Interviewer: The target is a PepSY domain-containing protein from Alphaproteobacteria: MRNVLIAAAALGLLATPTMVQAQDPVTEEQAISIAERHGMVRLKDVDREDYGWEVEGWTADGREIEVEINHDGTVREIDIDDD

The starting antibody Fv, numbered sequentially along each chain, is: VH: QVQLVQSGAEVKKPGSSVKVSCKASGGDFKYYTYGWVRQAPGQGLEWVGSVFAIINSPNYARKFQGRVTITADKSSNIAYMELTSLRFEDTAVYYCAREGDEDEGKKKMSLGLYMDVWGQGTTVTVSS VL: QSALTQPPSASGSPGQSVTISCTGTYNDFDPFYYVSWYQQHAGKVPKLMIFEDTNRASGVPDRFSGSKSGNTASLTVSGLQAEDEADYYCSSEDLAQKTDVFGGGTKLTVL

Modelled complex:
Amino acid sequence: MRNVLIAAAALGLLATPTMVQAQDPVTEEQAISIAERHGMVRLKDVDREDYGWEVEGWTADGREIEVEINHDGTVREIDIDDD
Amino acid sequence: QVQLVQSGAEVKKPGSSVKVSCKASGGDFKYYTYGWVRQAPGQGLEWVGSVFAIINSPNYARKFQGRVTITADKSSNIAYMELTSLRFEDTAVYYCAREGDEDEGKKKMSLGLYMDVWGQGTTVTVSS
Amino acid sequence: QSALTQPPSASGSPGQSVTISCTGTYNDFDPFYYVSWYQQHAGKVPKLMIFEDTNRASGVPDRFSGSKSGNTASLTVSGLQAEDEADYYCSSEDLAQKTDVFGGGTKLTVL
Repeated sequence: MRNVLIAAAALGLLATPTMVQAQDPVTEEQAISIAERHGMVRLKDVDREDYGWEVEGWTADGREIEVEINHDGTVREIDIDDD
Repeated sequence: QVQLVQSGAEVKKPGSSVKVSCKASGGDFKYYTYGWVRQAPGQGLEWVGSVFAIINSPNYARKFQGRVTITADKSSNIAYMELTSLRFEDTAVYYCAREGDEDEGKKKMSLGLYMDVWGQGTTVTVSS
Repeated sequence: QSALTQPPSASGSPGQSVTISCTGTYNDFDPFYYVSWYQQHAGKVPKLMIFEDTNRASGVPDRFSGSKSGNTASLTVSGLQAEDEADYYCSSEDLAQKTDVFGGGTKLTVL
């Protein structure tokens, strides 16, 4: 005779909400990827800063771009060289 | 002094695949782009593609799109090029090269693309 | 489709100057399409000679010089020496597409 386990499985599913994970600070790799999503096509330099990361590079038309990225991954500032 | 050491020669049949490795030593692997250039017997240099190692972001020559996969493994400092559906005309020496840093040892790249360090080459022969 | 066009051969006697051209046929060389030059002795791996149009790579003698004007880049070898006999390739980047191209190569013979 088989026991019915459906009620226990249903409770387990209801009791396991999607885990909210605390945000780790963005990594150097993640910061570079964020800069590429904002128009950087080639990396020049990347520096750790108190707020997060400063990523410098070039846009597709050869202008210098600087992307400042907070520890939470939000963009703090974007500056494109006007010559 | 960065050195690039490639895997050994390969003999392959038409329609098969080859995967060539390129191990970097003496530099900061992840901050560079690694290019792949081939040279068929008696022919000139032909760019195949490249990969920006830190984000594993490849770019391919249009001629090879759909047949080539270029990757970087930051944990081992190895770049790879895999070429599929091999043809007789794929017979060549395949070079890996590091792009863009005459100022050595820095994570800065130059705007211009140039290959300052070359591997020894890997001969791939496609034969029946 | 266009590659960079180089003459297939060039020659000179020891002590002379030789200039090798590299012409883009479909692209305008703008300030963001840098040209580099590579030397390859027979059976050897290529070696970077000139990068970013005019800069000599580390250890390259000053008798090698690069220039670019309009749609043509040039490599000049002055004071030609026997060891300069090699194949020479130009290369250029399409920054927007993140791709490279090589010229067809020039065989330099020292007479």

Designer: Every structure and outcome here comes from computation, not from an assay.

Interviewer: Round 1 makes VH I54V and S110R. What happens?

Designer: Predicted affinity falls. In the reference, our running best, I54 in CDR-H2 rests against target E28 and I32, while S110 in CDR-H3 makes a backbone hydrogen bond with target R42. The variant cannot be placed reliably. Valine may be too short, or arginine may repel R42.

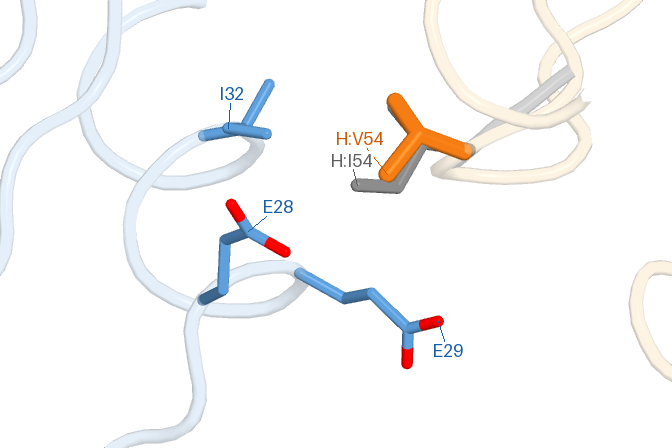
VH I54V near target E28, E29 and I32, with the old side chain gray, the new orange and the target blue. Here and below, any dashes link polar atoms that lie close in one sampled model; the text follows the consensus of the predictions, so the two can differ.

Interviewer: And VH I54E with G100K?

Designer: That is a far poorer predicted binder, with no trustworthy pose. Glutamate would bring negative charge near target E28 and E29, and lysine positive charge near target R42, which G100 only grazes. Either could repel.

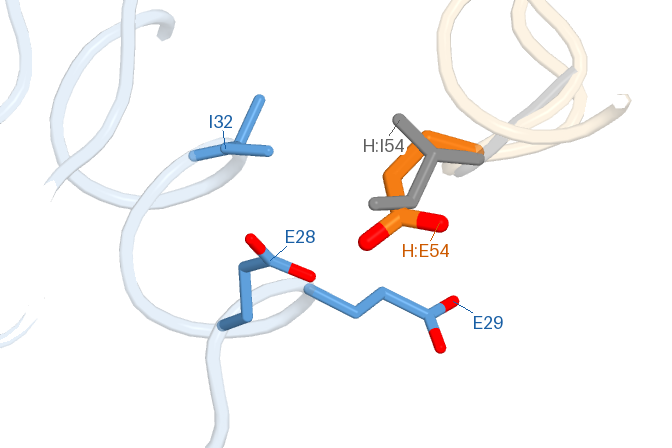
VH I54E overlaid on the reference pose, near target E28, E29 and I32.

Interviewer: Round 3 pairs VH G100L with L111N.

Designer: Predicted affinity falls sharply, and the pose is uncertain. L111 in CDR-H3 lies against target W58, a nonpolar contact that asparagine probably serves badly. Leucine at 100 might also crowd the loop.

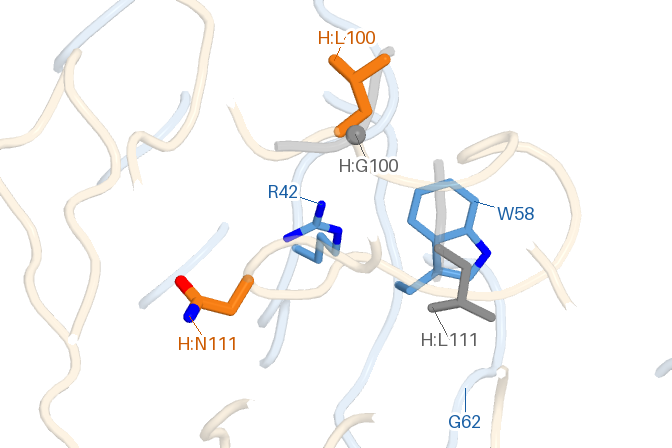
VH L111N and G100L overlaid on the reference pose, near target R42, W58 and G62.

Interviewer: What about VH I54W with VL L95R?

Designer: They are expected to reduce affinity greatly, and no dependable pose emerges. Tryptophan may be too bulky against the target's helix. Arginine puts a charge where L95, in CDR-L3, covers nonpolar target V41 and A60.

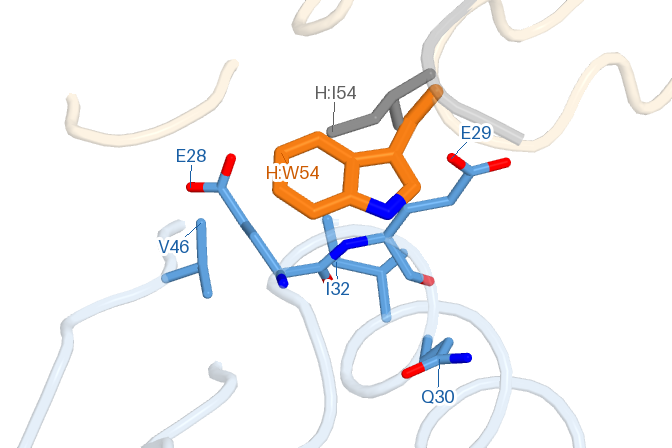
VH I54W overlaid on the reference pose, near target E28, E29, I32 and V46.

Interviewer: Round 5 tries VH L113T and VL F32V.

Designer: It is a poorer predicted binder. L113 leans on target R42, and F32 in CDR-L1 on target D61 and G62. Both side chains shrink, but with the pose unresolved, I cannot tell which matters.

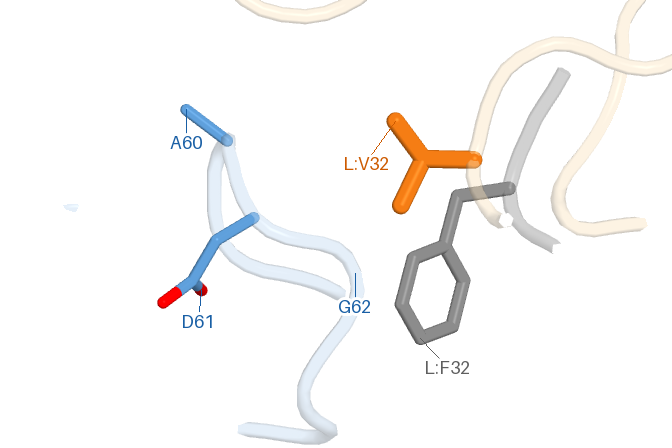
VL F32V near target A60, D61 and G62.

Interviewer: How do VH M109F and L111P fare?

Designer: Predicted affinity holds about steady. P111 keeps the contact with target W58 and adds a backbone hydrogen bond to target R42, while VH F52 gains target I32. F109, like the methionine, only skims the target. The reference stays.

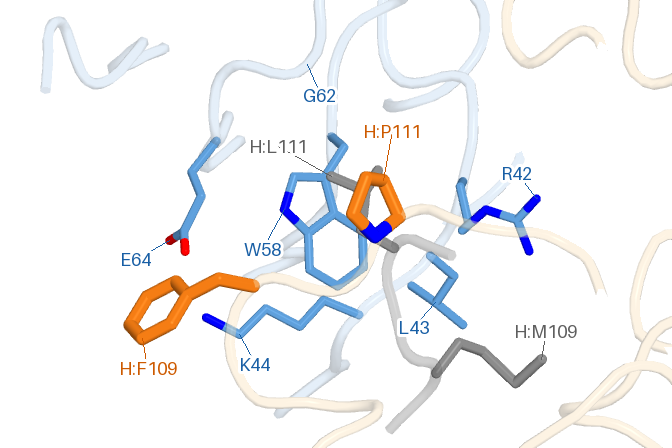
VH L111P and M109F near target R42, K44 and W58.

Interviewer: Round 7 combines VH L111P with VL F32G.

Designer: This is a far better predicted binder and becomes the reference. The P111 and F52 contacts recur, while G32 just brushes target A60 and D61. Proline may stiffen CDR-H3, and removing the phenyl ring may let the Fv settle. Since proline brought no net gain alongside M109F, I credit only the pair.

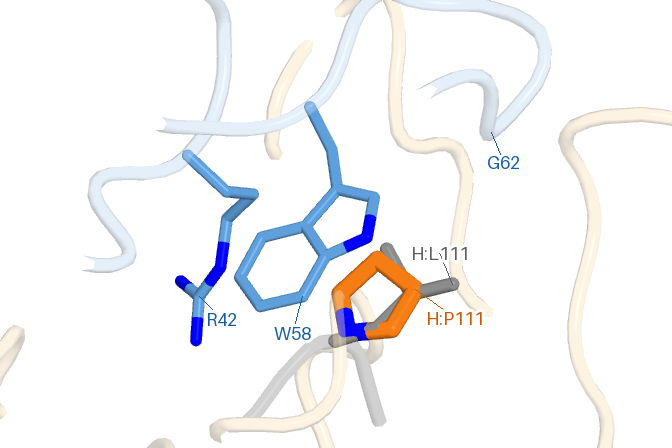
VH L111P near target R42, W58 and G62.

Interviewer: Next, VH E99Y with VL P31K?

Designer: Predicted affinity drops. E99 in CDR-H3 lightly touches target R42, whereas tyrosine makes no lasting contact. Neither does VL position 31, before or after. Losing a negative charge near R42 may be the cost.

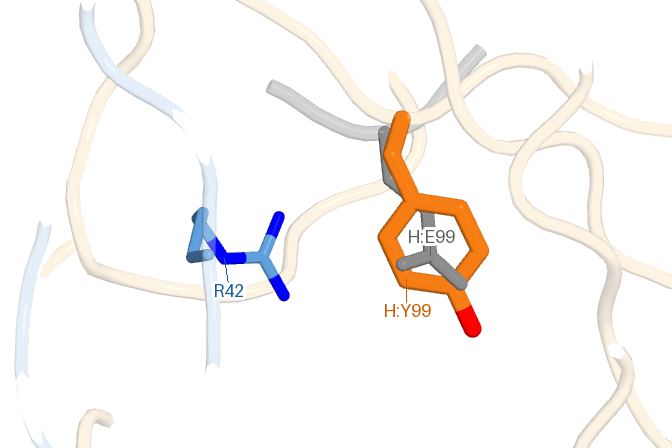
VH E99Y near target R42.

Interviewer: And VL P31K with K98R?

Designer: They are expected to reduce affinity. K31 reaches target D61, and R98 in CDR-L3 keeps lysine's salt bridge to target E36 and its contact with V41. These contacts do not explain the decline.

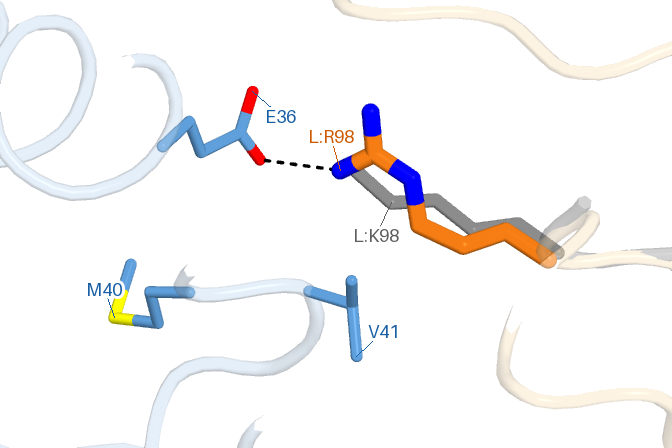
VL K98R near target E36, M40 and V41.

Interviewer: Round 10 changes CDR-H1, with VH K30Y and Y31F.

Designer: Predicted affinity plunges, and the pose becomes unreliable. K30 forms a salt bridge with target E28, and Y31 a hydrogen bond. Removing both the charge and Y31's hydroxyl probably leaves that carboxylate poorly partnered.

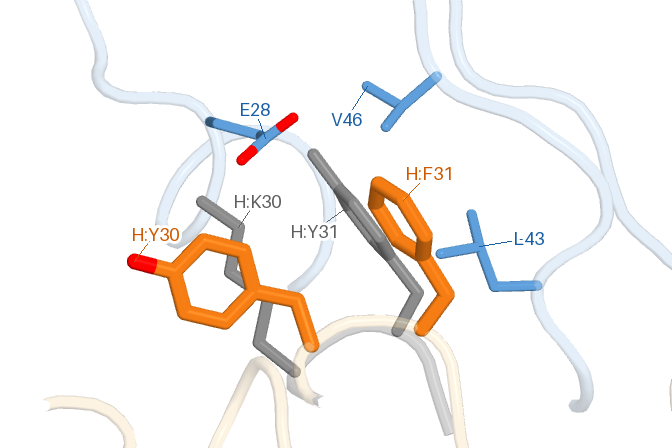
VH Y31F and K30Y overlaid on the reference pose, near target E28, L43 and V46.

Interviewer: What about VH S57R with VL K98R?

Designer: Predicted affinity rises, and both mutations enter the reference. S57 in CDR-H2 had no stable contact, but arginine forms a salt bridge with target E36. R98 keeps its own bridge there and adds hydrogen bonds to the backbone of target M40 and V41. These gains seem to outweigh losing VH F52's contact with target I32 and VH G112's hydrogen bond to target R42. Given round 9, K98R alone may not suffice.

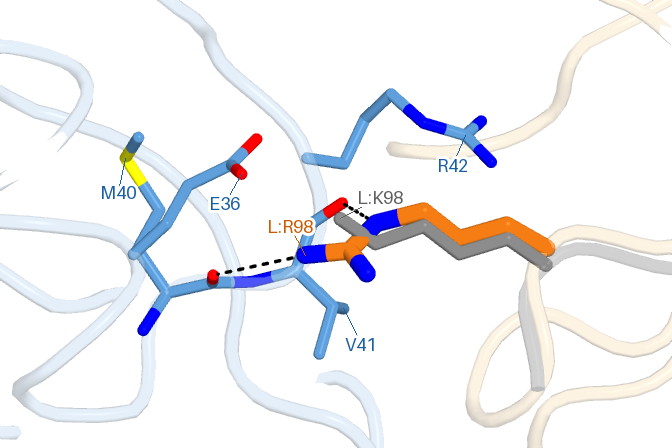
VL K98R near target E36, M40, V41 and R42.

Interviewer: Round 12 makes VH F52N and P111S.

Designer: The result is a much poorer predicted binder with no credible pose. F52 in CDR-H2 sits against target L43, and P111 against target W58. Small polar replacements plausibly undo that hydrophobic packing.

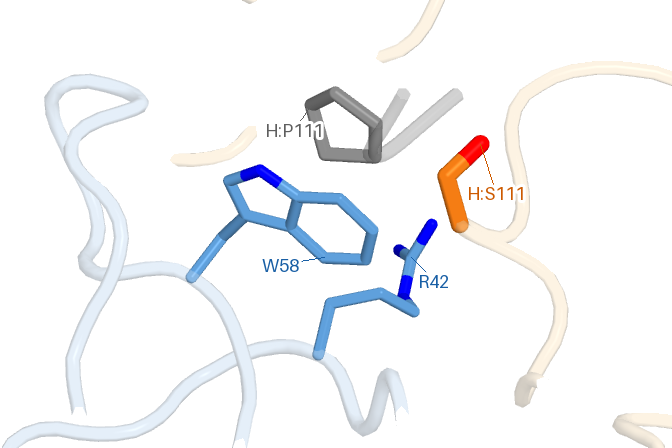
VH P111S overlaid on the reference pose, near target R42 and W58.

Interviewer: And VH P58T with K108R?

Designer: Predicted affinity is essentially unchanged, so the reference stands. Neither proline nor threonine at 58 engages the target. At 108 in CDR-H3, arginine lies along target W58 as lysine does, both being long and positive.

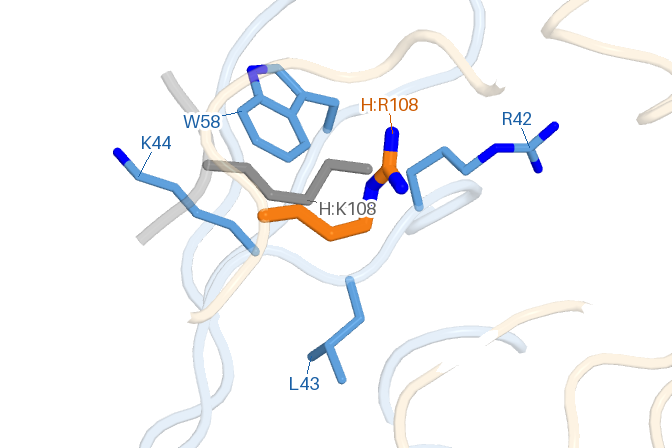
VH K108R near target R42, K44 and W58.

Interviewer: What follows from VH I55T and K107W?

Designer: They are expected to reduce affinity substantially. I55 in CDR-H2 presses against target E29 and I32, while the smaller threonine only skims that helix. W107 in CDR-H3 touches target L43, K44 and D45 but cannot form lysine's salt bridge to D45. Either loss could matter, even though VH G112 regains its hydrogen bond.

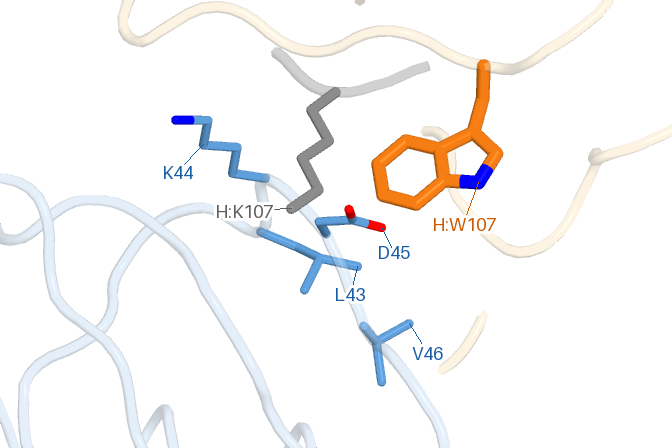
VH K107W near target L43, K44 and D45, with the old binder overlaid on the new pose.

Interviewer: Round 15 tries VH L113Q and VL L95Y.

Designer: Predicted affinity falls steeply. Q113 stays against target R42 and adds a hydrogen bond. But where L95 meets target V41, R42 and A60, tyrosine retains only A60, suggesting a poor fit for the ring. VH K107 also loses its bridge to target D45.

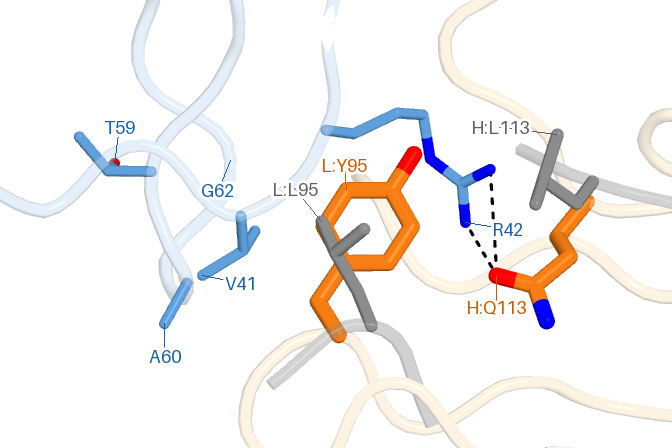
VL L95Y and VH L113Q near target V41, R42 and A60.

Interviewer: And VH P111A with VL R98G?

Designer: That makes a far poorer predicted binder. Alanine preserves proline's contacts, but glycine abandons target E36, M40 and V41, making it the likelier cause. VH K108 and VL L95 also lose contacts, while VH F52 and I55 gain some on the target's helix.

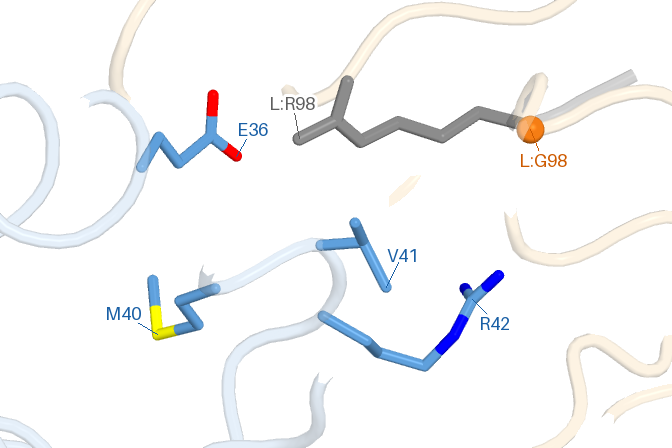
VL R98G near target E36, M40, V41 and R42.

Interviewer: How about VL P31K with D94S?

Designer: Predicted affinity hardly moves, and neither is kept. K31 now forms a salt bridge with target D83, while position 94 stays out of contact. At target R42, VH E99 takes over a salt bridge from VL E93, and VH G112's hydrogen bond returns. Extra contacts need not bring a net gain.

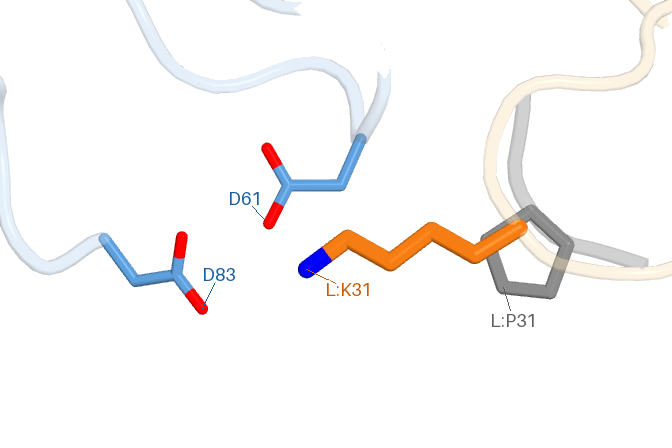
VL P31K near target D61 and D83.

Interviewer: Round 18 pairs VH Y31H with L113Q.

Designer: It is a comparable predicted binder, leaving the reference in place. Histidine keeps the hydrogen bond to target E28, though not tyrosine's packing. Glutamine still rests against target R42, and VL A96 picks up target A60. Tolerance of L113Q here points toward L95Y as the problem in round 15.

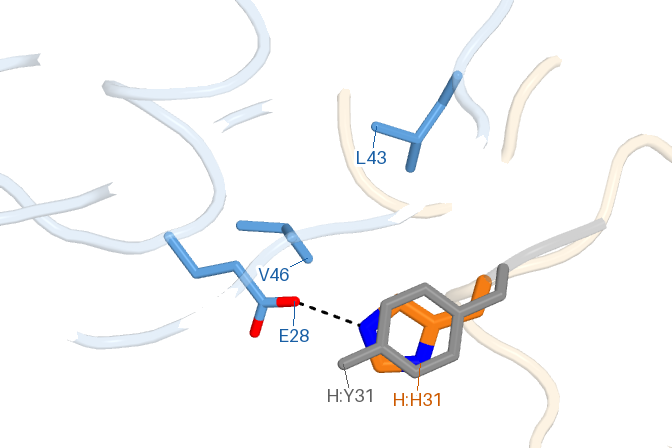
VH Y31H near target E28, L43 and V46.

Interviewer: Which design comes out best?

Designer: The round 11 design, carrying VH S57R and L111P with VL F32G and K98R. It is a far better predicted binder than the start, with a confidently modelled interface: VH: QVQLVQSGAEVKKPGSSVKVSCKASGGDFKYYTYGWVRQAPGQGLEWVGSVFAIINRPNYARKFQGRVTITADKSSNIAYMELTSLRFEDTAVYYCAREGDEDEGKKKMSPGLYMDVWGQGTTVTVSS VL: QSALTQPPSASGSPGQSVTISCTGTYNDFDPGYYVSWYQQHAGKVPKLMIFEDTNRASGVPDRFSGSKSGNTASLTVSGLQAEDEADYYCSSEDLAQRTDVFGGGTKLTVL

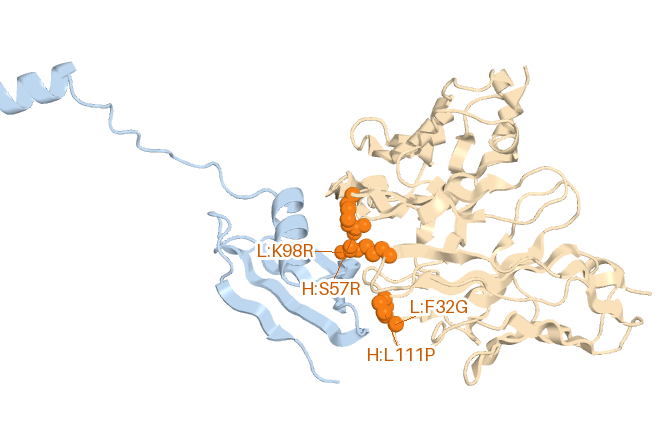
The final complex, with the target pale blue, the binder pale orange and side chains differing from the start as orange spheres.

Interviewer: So what does this target want from a binder?

Designer: Because mutations came in pairs, individual preferences are inferences. The predictions favor positive side chains facing its acidic residues: VH K30 at E28, VH K74 at E29, VH R57 and VL R98 at E36, and VH K107 at D45. VH 31 suits a hydrogen-bonding ring, tyrosine or histidine.

They also favor well-fitted nonpolar residues: VH I54 and I55 on the helix around target I32, VH F52 at target L43, VH P111 at target W58, and VL L95 at target V41 and A60. Target R42 takes a backbone hydrogen bond, a salt bridge from VL E93, and leucine or glutamine at VH 113. The best design leaves VL 32 as glycine.

They argue against making those nonpolar anchors polar or much bulkier, removing partners of the target's carboxylates, or adding positive charge beside target R42.